# Antibody Fv designs against a PEP-utilising enzyme mobile domain-containing protein

The target was a PEP-utilising enzyme mobile domain-containing protein from Myxococcota.

Target sequence: MSDTDKAPLARGQGASPGQATGKMVFSPDEVVRLAAEGESVIFVRIETDSEDMPALRVAAGIVTTRGGLTSDAAIVARSLGKPCIAGCSSLVVSYADETLSVRGGVTLKKHHVLSIDGSRGLIFAD

Starting Fv, numbered sequentially along each chain: VH: EVQLQQSGPELEKPGASVKISCKASGYTFTSSVMNWVKQSNGKSLEWIGNIVISFDFISYNQKFKGRATLTVDKSSSTAYMQLKSLTSEDSAVYYCARIGDHPLGFAYWGQGTTLTVSS VL: DIQMTQSPASLSASVGETVTITCRASKNVDSFLAWYQQKQGKSPQLLVYNANNLAEGVPSRFSGSGSGTQFSLKINSLQPEDFGSYYCQHLVQVPYTFGGGTKLEIK

A model of the two together, with the target as the first chain:
């Protein structure tokens, strides 16, 4: 029986355990809106600040390209019991284009479905 | 140099409230997470809760929820832990403690505040 | 809540001996495990973070190991200043529970 043999899009630090699958979204307001509509959302940021709290509360999972296990996003994620990957330095976020790019690789537009494993620090694109 | 200076010893009666302060210096107060810990009988350590100060995000150990209140005064770089409806079981040493910048652990501790609750 | 079972509760040893203290978590805590030393009358001090990293200024005779649910703190060649109490703590999720402690006394 085959396990997960899919290659990850990227790796980071596993900052809060668990698995989540959802549309990647960069705007905190859009995270809140889509979650209110019953959608599963992966909130993706370079780093977070206090204005992101409403999104952090409702996202199914959280990914940051900077920071580590002691970042505010990581600590909040652990307190809320939400999967979180931090410090995904191979990923590049463009807020202007609403894209996530792998350095030297693919570019994904917002709403592309991601799966994350917060224990192993693995990100998969569907 | 990071320092956490706590308020002095408290003597209270059952049913009263107490508010313990923790003044921080040597770092940017709002960029950190302040934790509170109870030590009973010089032995048992219990996590009470914390506040992610920049986010105003507070988490409580369920054991203390409803009796403990964590607040901060950003202008004085001071964290507070209030405990109400005191009983003799609340007699303990209370610490404030800060998560380290890199280490995931409580890298900095206050000196402790002794609370005695006696009838 | 994740319970942390620490053993032994007390331990007597002589200067120069090597001792090991263990900590078991009731659920997987990955490597989010810290060790503290508390000398009598003082605040706890961070010794080990993320299971196996020494905090700043901690002598190399201390080492942490383990992941998941089983963790150990080893102290090689005990020195007089090593006697006191030791605690583990997980930080994987709230509440951040501590082990019951190990009192290390001089024989």
């Amino acid at each position: 029986m085959s396990d997960t043999d899919k290659a990850p899009l990227a790796r980071g630090q596993g900052a809060s355990p668990g698995q989540a699958t959802g549309k990647m979204v960069f705007s905190p307001d859009e995270v809140v809106r889509l979650a209110a509509e019953g959608e599963s959302v992966i909130f993706v940021r370079i780093e977070t600040d206090s204005e992101d709290m409403p999104a952090l509360r409702v996202a199914a999972g959280i990914v940051t390209t900077r920071g580590g296990l002691t970042s505010d996003a990581a600590i909040v994620a652990r307190s809320l019991g939400k999967p979180c990957i931090a410090g995904c330095s191979s990923l590049v976020v463009s807020y202007a284009d609403e894209t996530l790019s792998v350095r030297g690789g693919v570019t994904l537009k917002k709403h592309h479905v991601l799966s994350i494993d917060g224990s192993r620090g693995l990100i998969f694109a569907d | 140099e990071v320092q956490l200076q706590q308020s002095g010893p408290e003597l209270e009666k059952p049913g009263a409230s107490v508010k313990i302060s923790c003044k921080a210096s040597g770092y940017t107060f709002t960029s950190s997470v302040m934790n509170w810990v109870k030590q009973s009988n010089g032995k048992s350590l219990e996590w009470i809760g914390n506040i992610v100060i920049s986010f105003d995000f507070i988490s409580y150990n369920q054991k203390f929820k409803g009796r403990a209140t964590l607040t901060v005064d950003k202008s004085s770089s001071t964290a507070y832990m209030q405990l109400k409806s005191l009983t003799s079981e609340d007699s303990a040493v209370y610490y404030c403690a800060r998560i380290g910048d890199h280490p995931l652990g409580f890298a900095y501790w206050g000196q402790g505040t002794t609370l005695t609750v006696s009838s | 809540d994740i319970q942390m079972t620490q053993s032994p509760a007390s331990l007597s040893a002589s200067v120069g001996e090597t001792v090991t203290i263990t900590c078991r978590a009731s659920k997987n805590v990955d490597s989010f495990l810290a060790w503290y030393q508390q000398k009598q009358g003082k605040s706890p001090q961070l010794l080990v973070y993320n299971a196996n990293n020494l905090a700043e200024g901690v002598p190399s005779r201390f080492s942490g190991s383990g992941s998941g649910t089983q963790f150990s703190l080893k102290i090689n060649s005990l020195q007089p200043e090593d006697f006191g109490s030791y605690y583990c703590q997980h930080l994987v999720q709230v509440p951040y529970t501590f082990g019951g402690g190990t009192k290390l006394e001089i024989k």

All structures and binding effects here were predicted by a model, and experiments might show something different.

## Design 1

With lysine in place of heavy-chain Val52 and glutamine in place of heavy-chain Phe55, both in CDR-H2, interaction with the target was predicted to be strongly disfavoured. Val52 had rested against target Asp72, while Phe55 had covered target Thr48, Asp49, Ser50, Met53, Leu56, Asp72 and Val76. The variant could not be placed reliably. Polar side chains probably suited this partly hydrophobic surface poorly, and the starting Fv remained the working design.

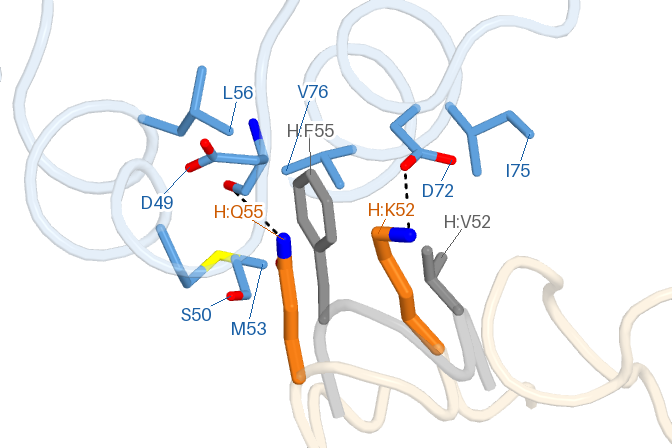
Heavy-chain Lys52 and Gln55 near target Met53, Asp72 and Val76, with old side chains gray, new ones orange and target residues blue. Dashes in these pictures mark polar contacts in a single prediction; the discussion ignores those that don't recur across predictions.

## Design 2

For glutamine in place of heavy-chain Phe57, valine in place of heavy-chain Ile99 and arginine in place of light-chain Val92, the prediction was much weaker binding. Phe57 in CDR-H2 had lain across target helix residues Met53, Arg57, Val76, Ser79 and Leu80. Ile99 in CDR-H3 had met target Thr70, and Val92 in CDR-L3 target Pro17. No dependable complex emerged. Losing the broad aromatic contact was a plausible cause, though all three substitutions reduced nonpolar surface.

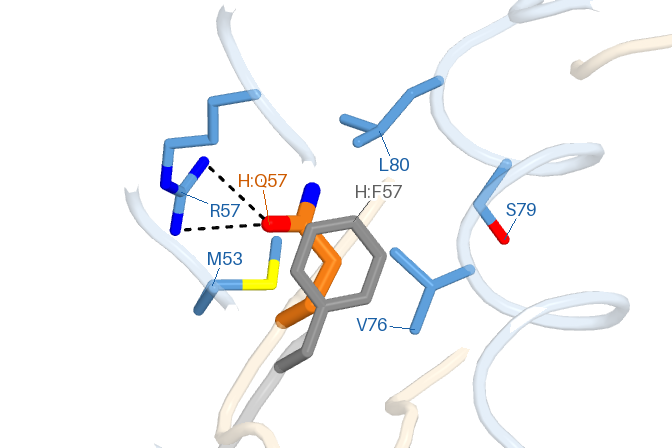
Glutamine in place of heavy-chain Phe57, with target Met53, Arg57, Val76, Ser79 and Leu80.

## Design 3

In heavy-chain CDR-H3, aspartate in place of His102, glycine in place of Leu104 and threonine in place of Ala107 put predicted binding far below that of the working design. Leu104 had packed against target Thr70 and Arg78, and glycine, lacking a side chain, kept neither contact. Position 102 only grazed target Thr70 either way, and position 107 made no lasting contact, so the missing leucine was the likeliest explanation.

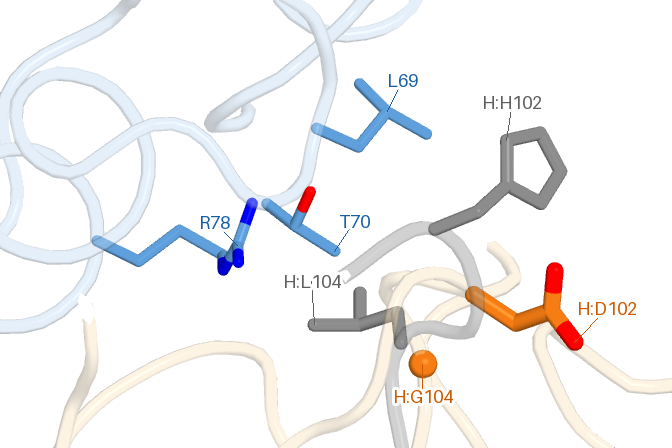
Heavy-chain Gly104 and Asp102, with target Leu69, Thr70 and Arg78.

## Design 4

With tyrosine in place of heavy-chain Phe57, leucine in place of heavy-chain Ile99 and asparagine in place of light-chain Asp30, modelled binding was about the same. Tyr57 kept most of the ring's contacts but lost target Val76. Leu99 held target Thr70 and added Ile75, while position 30 in CDR-L1 stayed at the fringe of target Pro17 and Ser119. These conservative substitutions seemed tolerated together, but none was carried forward.

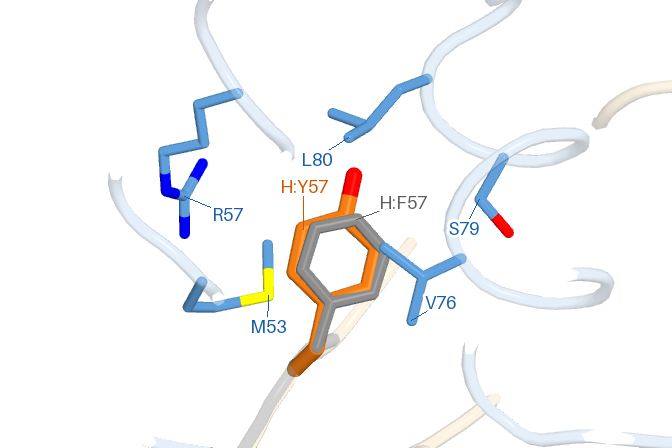
Tyrosine in place of heavy-chain Phe57, with target Met53, Arg57, Val76, Ser79 and Leu80.

## Design 5

Given glutamate in place of heavy-chain Phe57, phenylalanine in place of heavy-chain Leu104 and asparagine in place of light-chain Val92, the Fv was expected to hold the target far more weakly. Its position on the target became uncertain. Although target Arg57 offered a possible charge partner, glutamate would have been a poor match for target Met53, Val76 and Leu80. A bulkier ring beside target Thr70 and Arg78, or a polar group at target Pro17, could also have contributed.

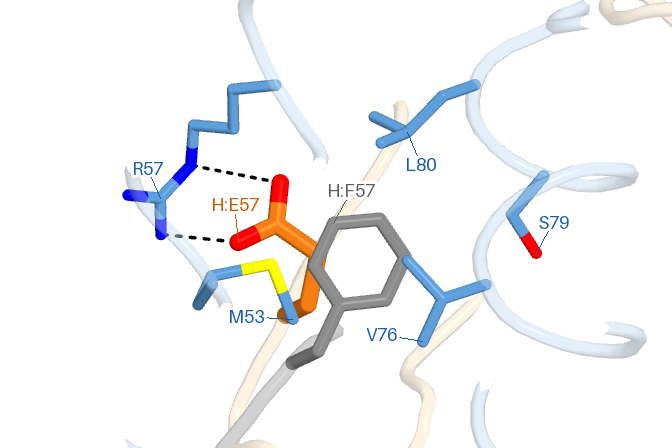
Glutamate in place of heavy-chain Phe57, with target Met53, Arg57, Val76, Ser79 and Leu80.

## Design 6

The heavy chain containing tryptophan in place of Ser54, methionine in place of Phe55 and tyrosine in place of Asp101 gave much looser predicted binding. Trp54 in CDR-H2 preserved serine's hydrogen bond to target Asp72, but set a large ring against that residue and target Asp49. Met55 retained only target Ser50, Met53 and Asp72. In CDR-H3, Tyr101 kept the backbone hydrogen bond to target Thr70. The ring may have shielded the acidic pair from water without balancing its charge.

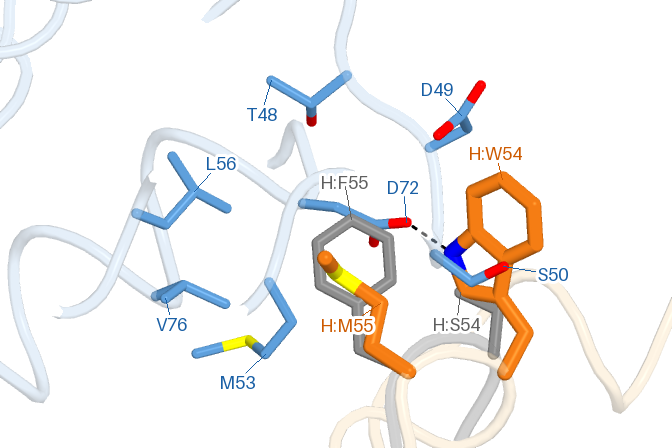
Heavy-chain Met55 and Trp54, with target Asp49, Ser50, Met53 and Asp72.

## Design 7

With leucine in place of heavy-chain Phe57, arginine in place of heavy-chain Ser59 and arginine in place of light-chain Leu91, the modelled interaction was heavily disfavoured. No trustworthy binding arrangement was found. Ser59 in CDR-H2 had brushed target Ser79, and Leu91 in CDR-L3 had formed a backbone hydrogen bond with target Arg78. The new arginines may have crowded this helix or repelled Arg78, and leucine offered less surface than the ring at position 57.

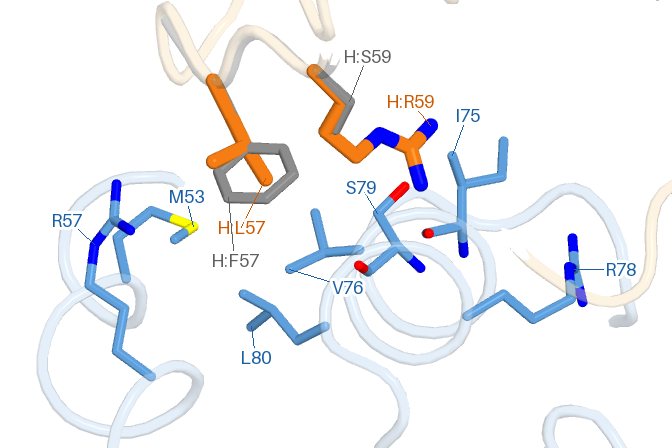
Heavy-chain Leu57 and Arg59, laid onto the earlier design's pose, with target Met53, Val76, Arg78, Ser79 and Leu80.

## Design 8

For arginine in place of heavy-chain Ser54 and isoleucine in place of light-chain Val94, the prediction was improved binding. Where serine had offered a hydrogen bond to target Asp72, Arg54 formed salt bridges with both Asp49 and Asp72 and hydrogen-bonded to the backbone of target Thr48. Ile94 in CDR-L3 sat against target Ser79, as valine had. Charge pairing was the more apparent explanation, although it was not tested alone. This became the working design.

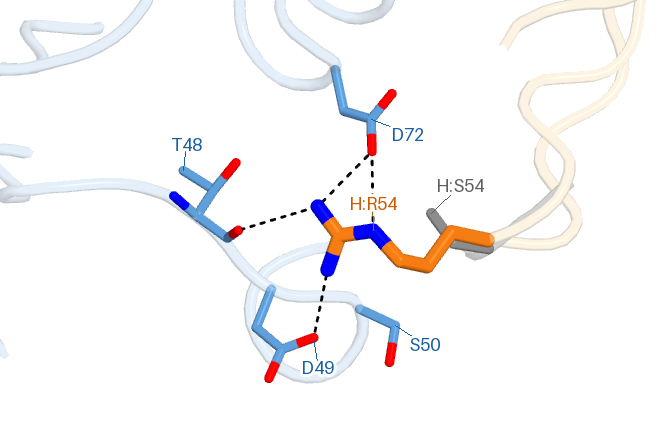
Arginine in place of heavy-chain Ser54, with target Thr48, Asp49, Ser50 and Asp72.

## Design 9

Glycine in place of heavy-chain Ser32, methionine in place of heavy-chain Phe55 and glutamate in place of light-chain Gln93 lifted predicted binding above that of the working design. Met55 kept target Thr48, Asp49, Ser50, Met53 and Asp72 but gave up Leu56 and Val76, and heavy-chain Val52 picked up Val76. Position 32 in CDR-H1 made no stable contact, and position 93 in CDR-L3 only skimmed target Arg78.

Flexible methionine may have fitted better beside Arg54 than beside the tryptophan of design 6, and Glu93 may have attracted Arg78 from a distance. All three substitutions were carried forward.

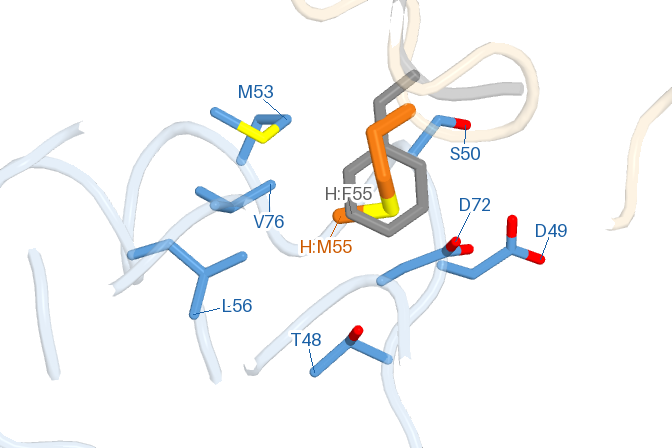
Methionine in place of heavy-chain Phe55, with target Thr48, Asp49, Ser50, Met53 and Asp72.

## Design 10

With tryptophan in place of heavy-chain Val33, threonine in place of heavy-chain Asp101 and tryptophan in place of light-chain Asn50, modelled binding was worse. Trp33 in CDR-H1 still met target Ile75, and Thr101 kept the backbone bond to target Thr70. Trp50 in CDR-L2 turned a glancing contact with target Leu69 into packing. Heavy-chain Arg54 gained packing against target Asp72, and light-chain Tyr96 a hydrogen bond to target Ser79. These contacts did not explain the decline, and the substitutions were dropped.

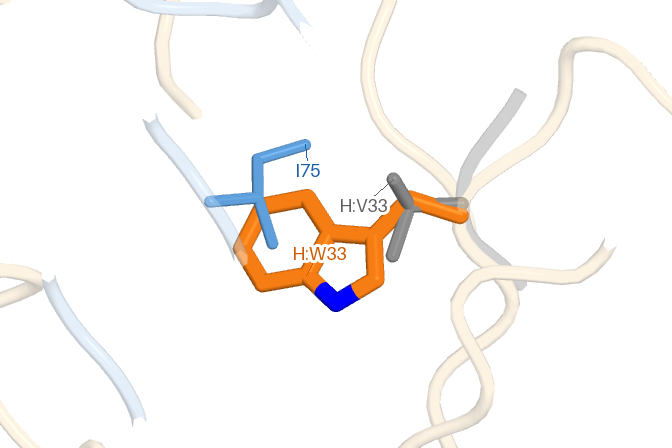
Tryptophan in place of heavy-chain Val33, with target Ile75.

## Design 11

Given aspartate in place of His102, glutamate in place of Pro103 and leucine in place of Phe106, all in heavy-chain CDR-H3, the Fv was expected to hold the target more tightly. Positions 102 and 103 remained marginal to target Thr70, position 106 made no persistent contact, and heavy-chain Val52 lost target Val76. Direct contacts did not account for the gain, which might have reflected loop shape or charge. This became the working design, and its Asp102 suggested that aspartate alone had not caused the loss in design 3.

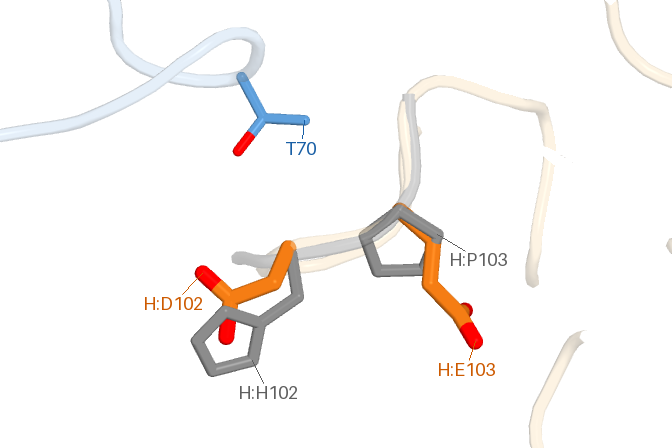
Heavy-chain Asp102 and Glu103, with target Thr70.

## Design 12

The sequence containing tyrosine in place of heavy-chain Phe57, isoleucine in place of heavy-chain Leu104 and serine in place of light-chain Ile94 was predicted to bind far more loosely. Tyr57 lost target Arg57, Ile104 kept target Leu69 and Thr70 but lost Arg78, and Ser94 left target Ser79. The backbone bonds to target Thr70 and Arg78 also disappeared, as did packing on target Pro17, despite some added CDR-H2 contacts. Since tyrosine had been tolerated in design 4, the other two substitutions were the stronger suspects.

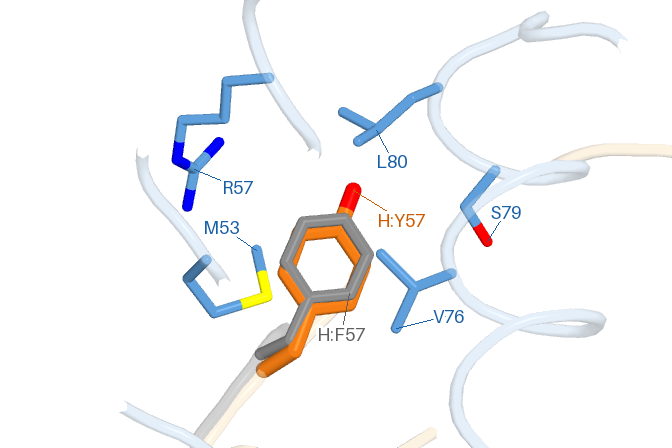
Tyrosine in place of heavy-chain Phe57, with target Met53, Arg57, Val76, Ser79 and Leu80.

## Design 13

With isoleucine in place of heavy-chain Met55, histidine in place of heavy-chain Gly100 and serine in place of light-chain Ile94, the computed interaction was strongly disfavoured. The shorter, branched Ile55 no longer reached target Thr48 or Met53. His100 lost glycine's faint contact with target Thr70 and may have constrained CDR-H3. Ser94 still touched target Ser79 this time, so reduced reach at position 55 was the clearest change, though not a proven cause.

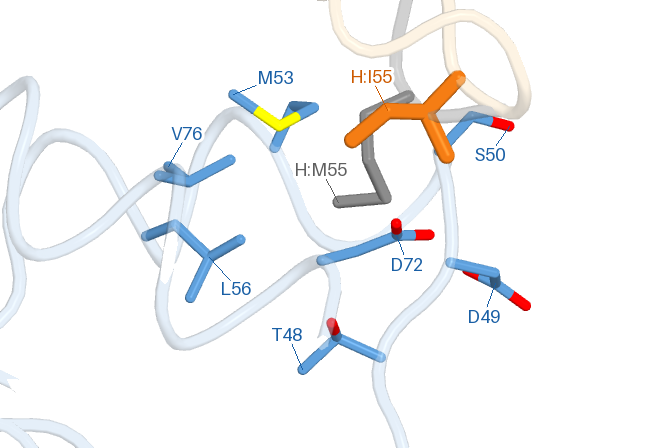
Isoleucine in place of heavy-chain Met55, with target Thr48, Asp49, Ser50, Met53 and Asp72.

## Design 14

For phenylalanine in place of heavy-chain Arg54, glutamate in place of heavy-chain Met55 and serine in place of light-chain Val92, the prediction was greatly weakened binding. Phe54 rested on target Asp49 and lost the salt bridge to Asp72. Glu55 hydrogen-bonded to the backbone of target Ser50 but brought its negative charge close to Asp72. Ser92 made only faint contact with target Pro17 and Arg78. Trading attraction for repulsion at the acidic patch probably drove much of the loss.

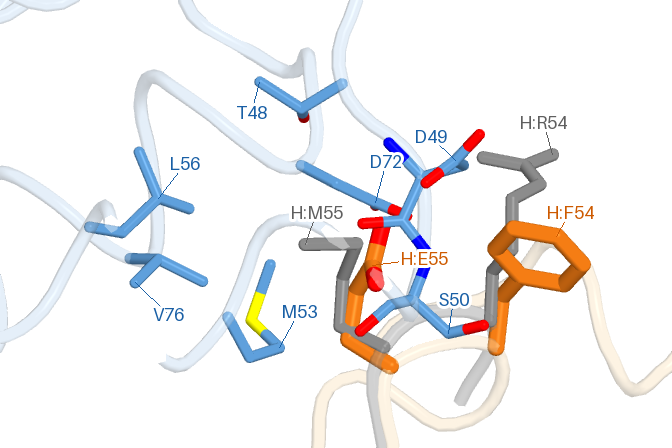
Heavy-chain Glu55 and Phe54, with target Asp49, Ser50, Met53 and Asp72.

## The resulting Fv

Design 11 was the best overall, with a confidently modelled interface and far better predicted binding than the start. It carried heavy-chain Gly32, Arg54, Met55, Asp102, Glu103 and Leu106, and light-chain Glu93 and Ile94.

Final sequence: VH: EVQLQQSGPELEKPGASVKISCKASGYTFTSGVMNWVKQSNGKSLEWIGNIVIRMDFISYNQKFKGRATLTVDKSSSTAYMQLKSLTSEDSAVYYCARIGDDELGLAYWGQGTTLTVSS VL: DIQMTQSPASLSASVGETVTITCRASKNVDSFLAWYQQKQGKSPQLLVYNANNLAEGVPSRFSGSGSGTQFSLKINSLQPEDFGSYYCQHLVEIPYTFGGGTKLEIK

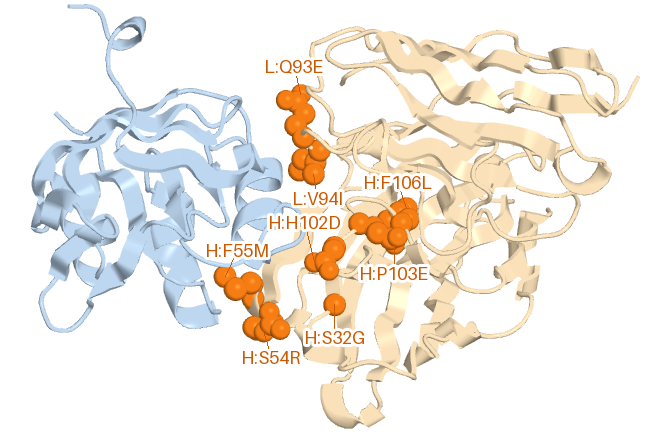
The whole final complex, with the target pale blue, the binder pale orange and side chains that differ from the start as orange spheres.

## What the predictions favoured

Substitutions always came in groups, so these preferences were inferences. In heavy-chain CDR-H2, the predictions favoured arginine at 54, whose salt bridge to target Asp72 persisted in the final model. They also favoured a nonpolar side chain at 55 long enough to reach target Met53, either methionine or phenylalanine, and an aromatic ring at 57 over target Met53, Val76 and Leu80.

Heavy-chain Leu104 and light-chain Phe32 both packed against target Leu69 and Arg78, and every design that replaced the leucine fared much worse. Aliphatic residues at heavy-chain 33, 52 and 99 and light-chain 92 and 94 supplied further packing. Backbone hydrogen bonds linked heavy-chain Asp101 to target Thr70 and light-chain Leu91 to target Arg78, while heavy-chain Ser59 and light-chain Tyr96 hydrogen-bonded to target Ser79.

The predictions argued against aromatic bulk at heavy-chain 54, polar or acidic residues at 55, non-aromatic residues at 57, and polar residues at light-chain 92 and 94. Added negative charge was accepted at the margins, at heavy-chain 102 and 103 and light-chain 93, but appeared best kept away from target Asp72.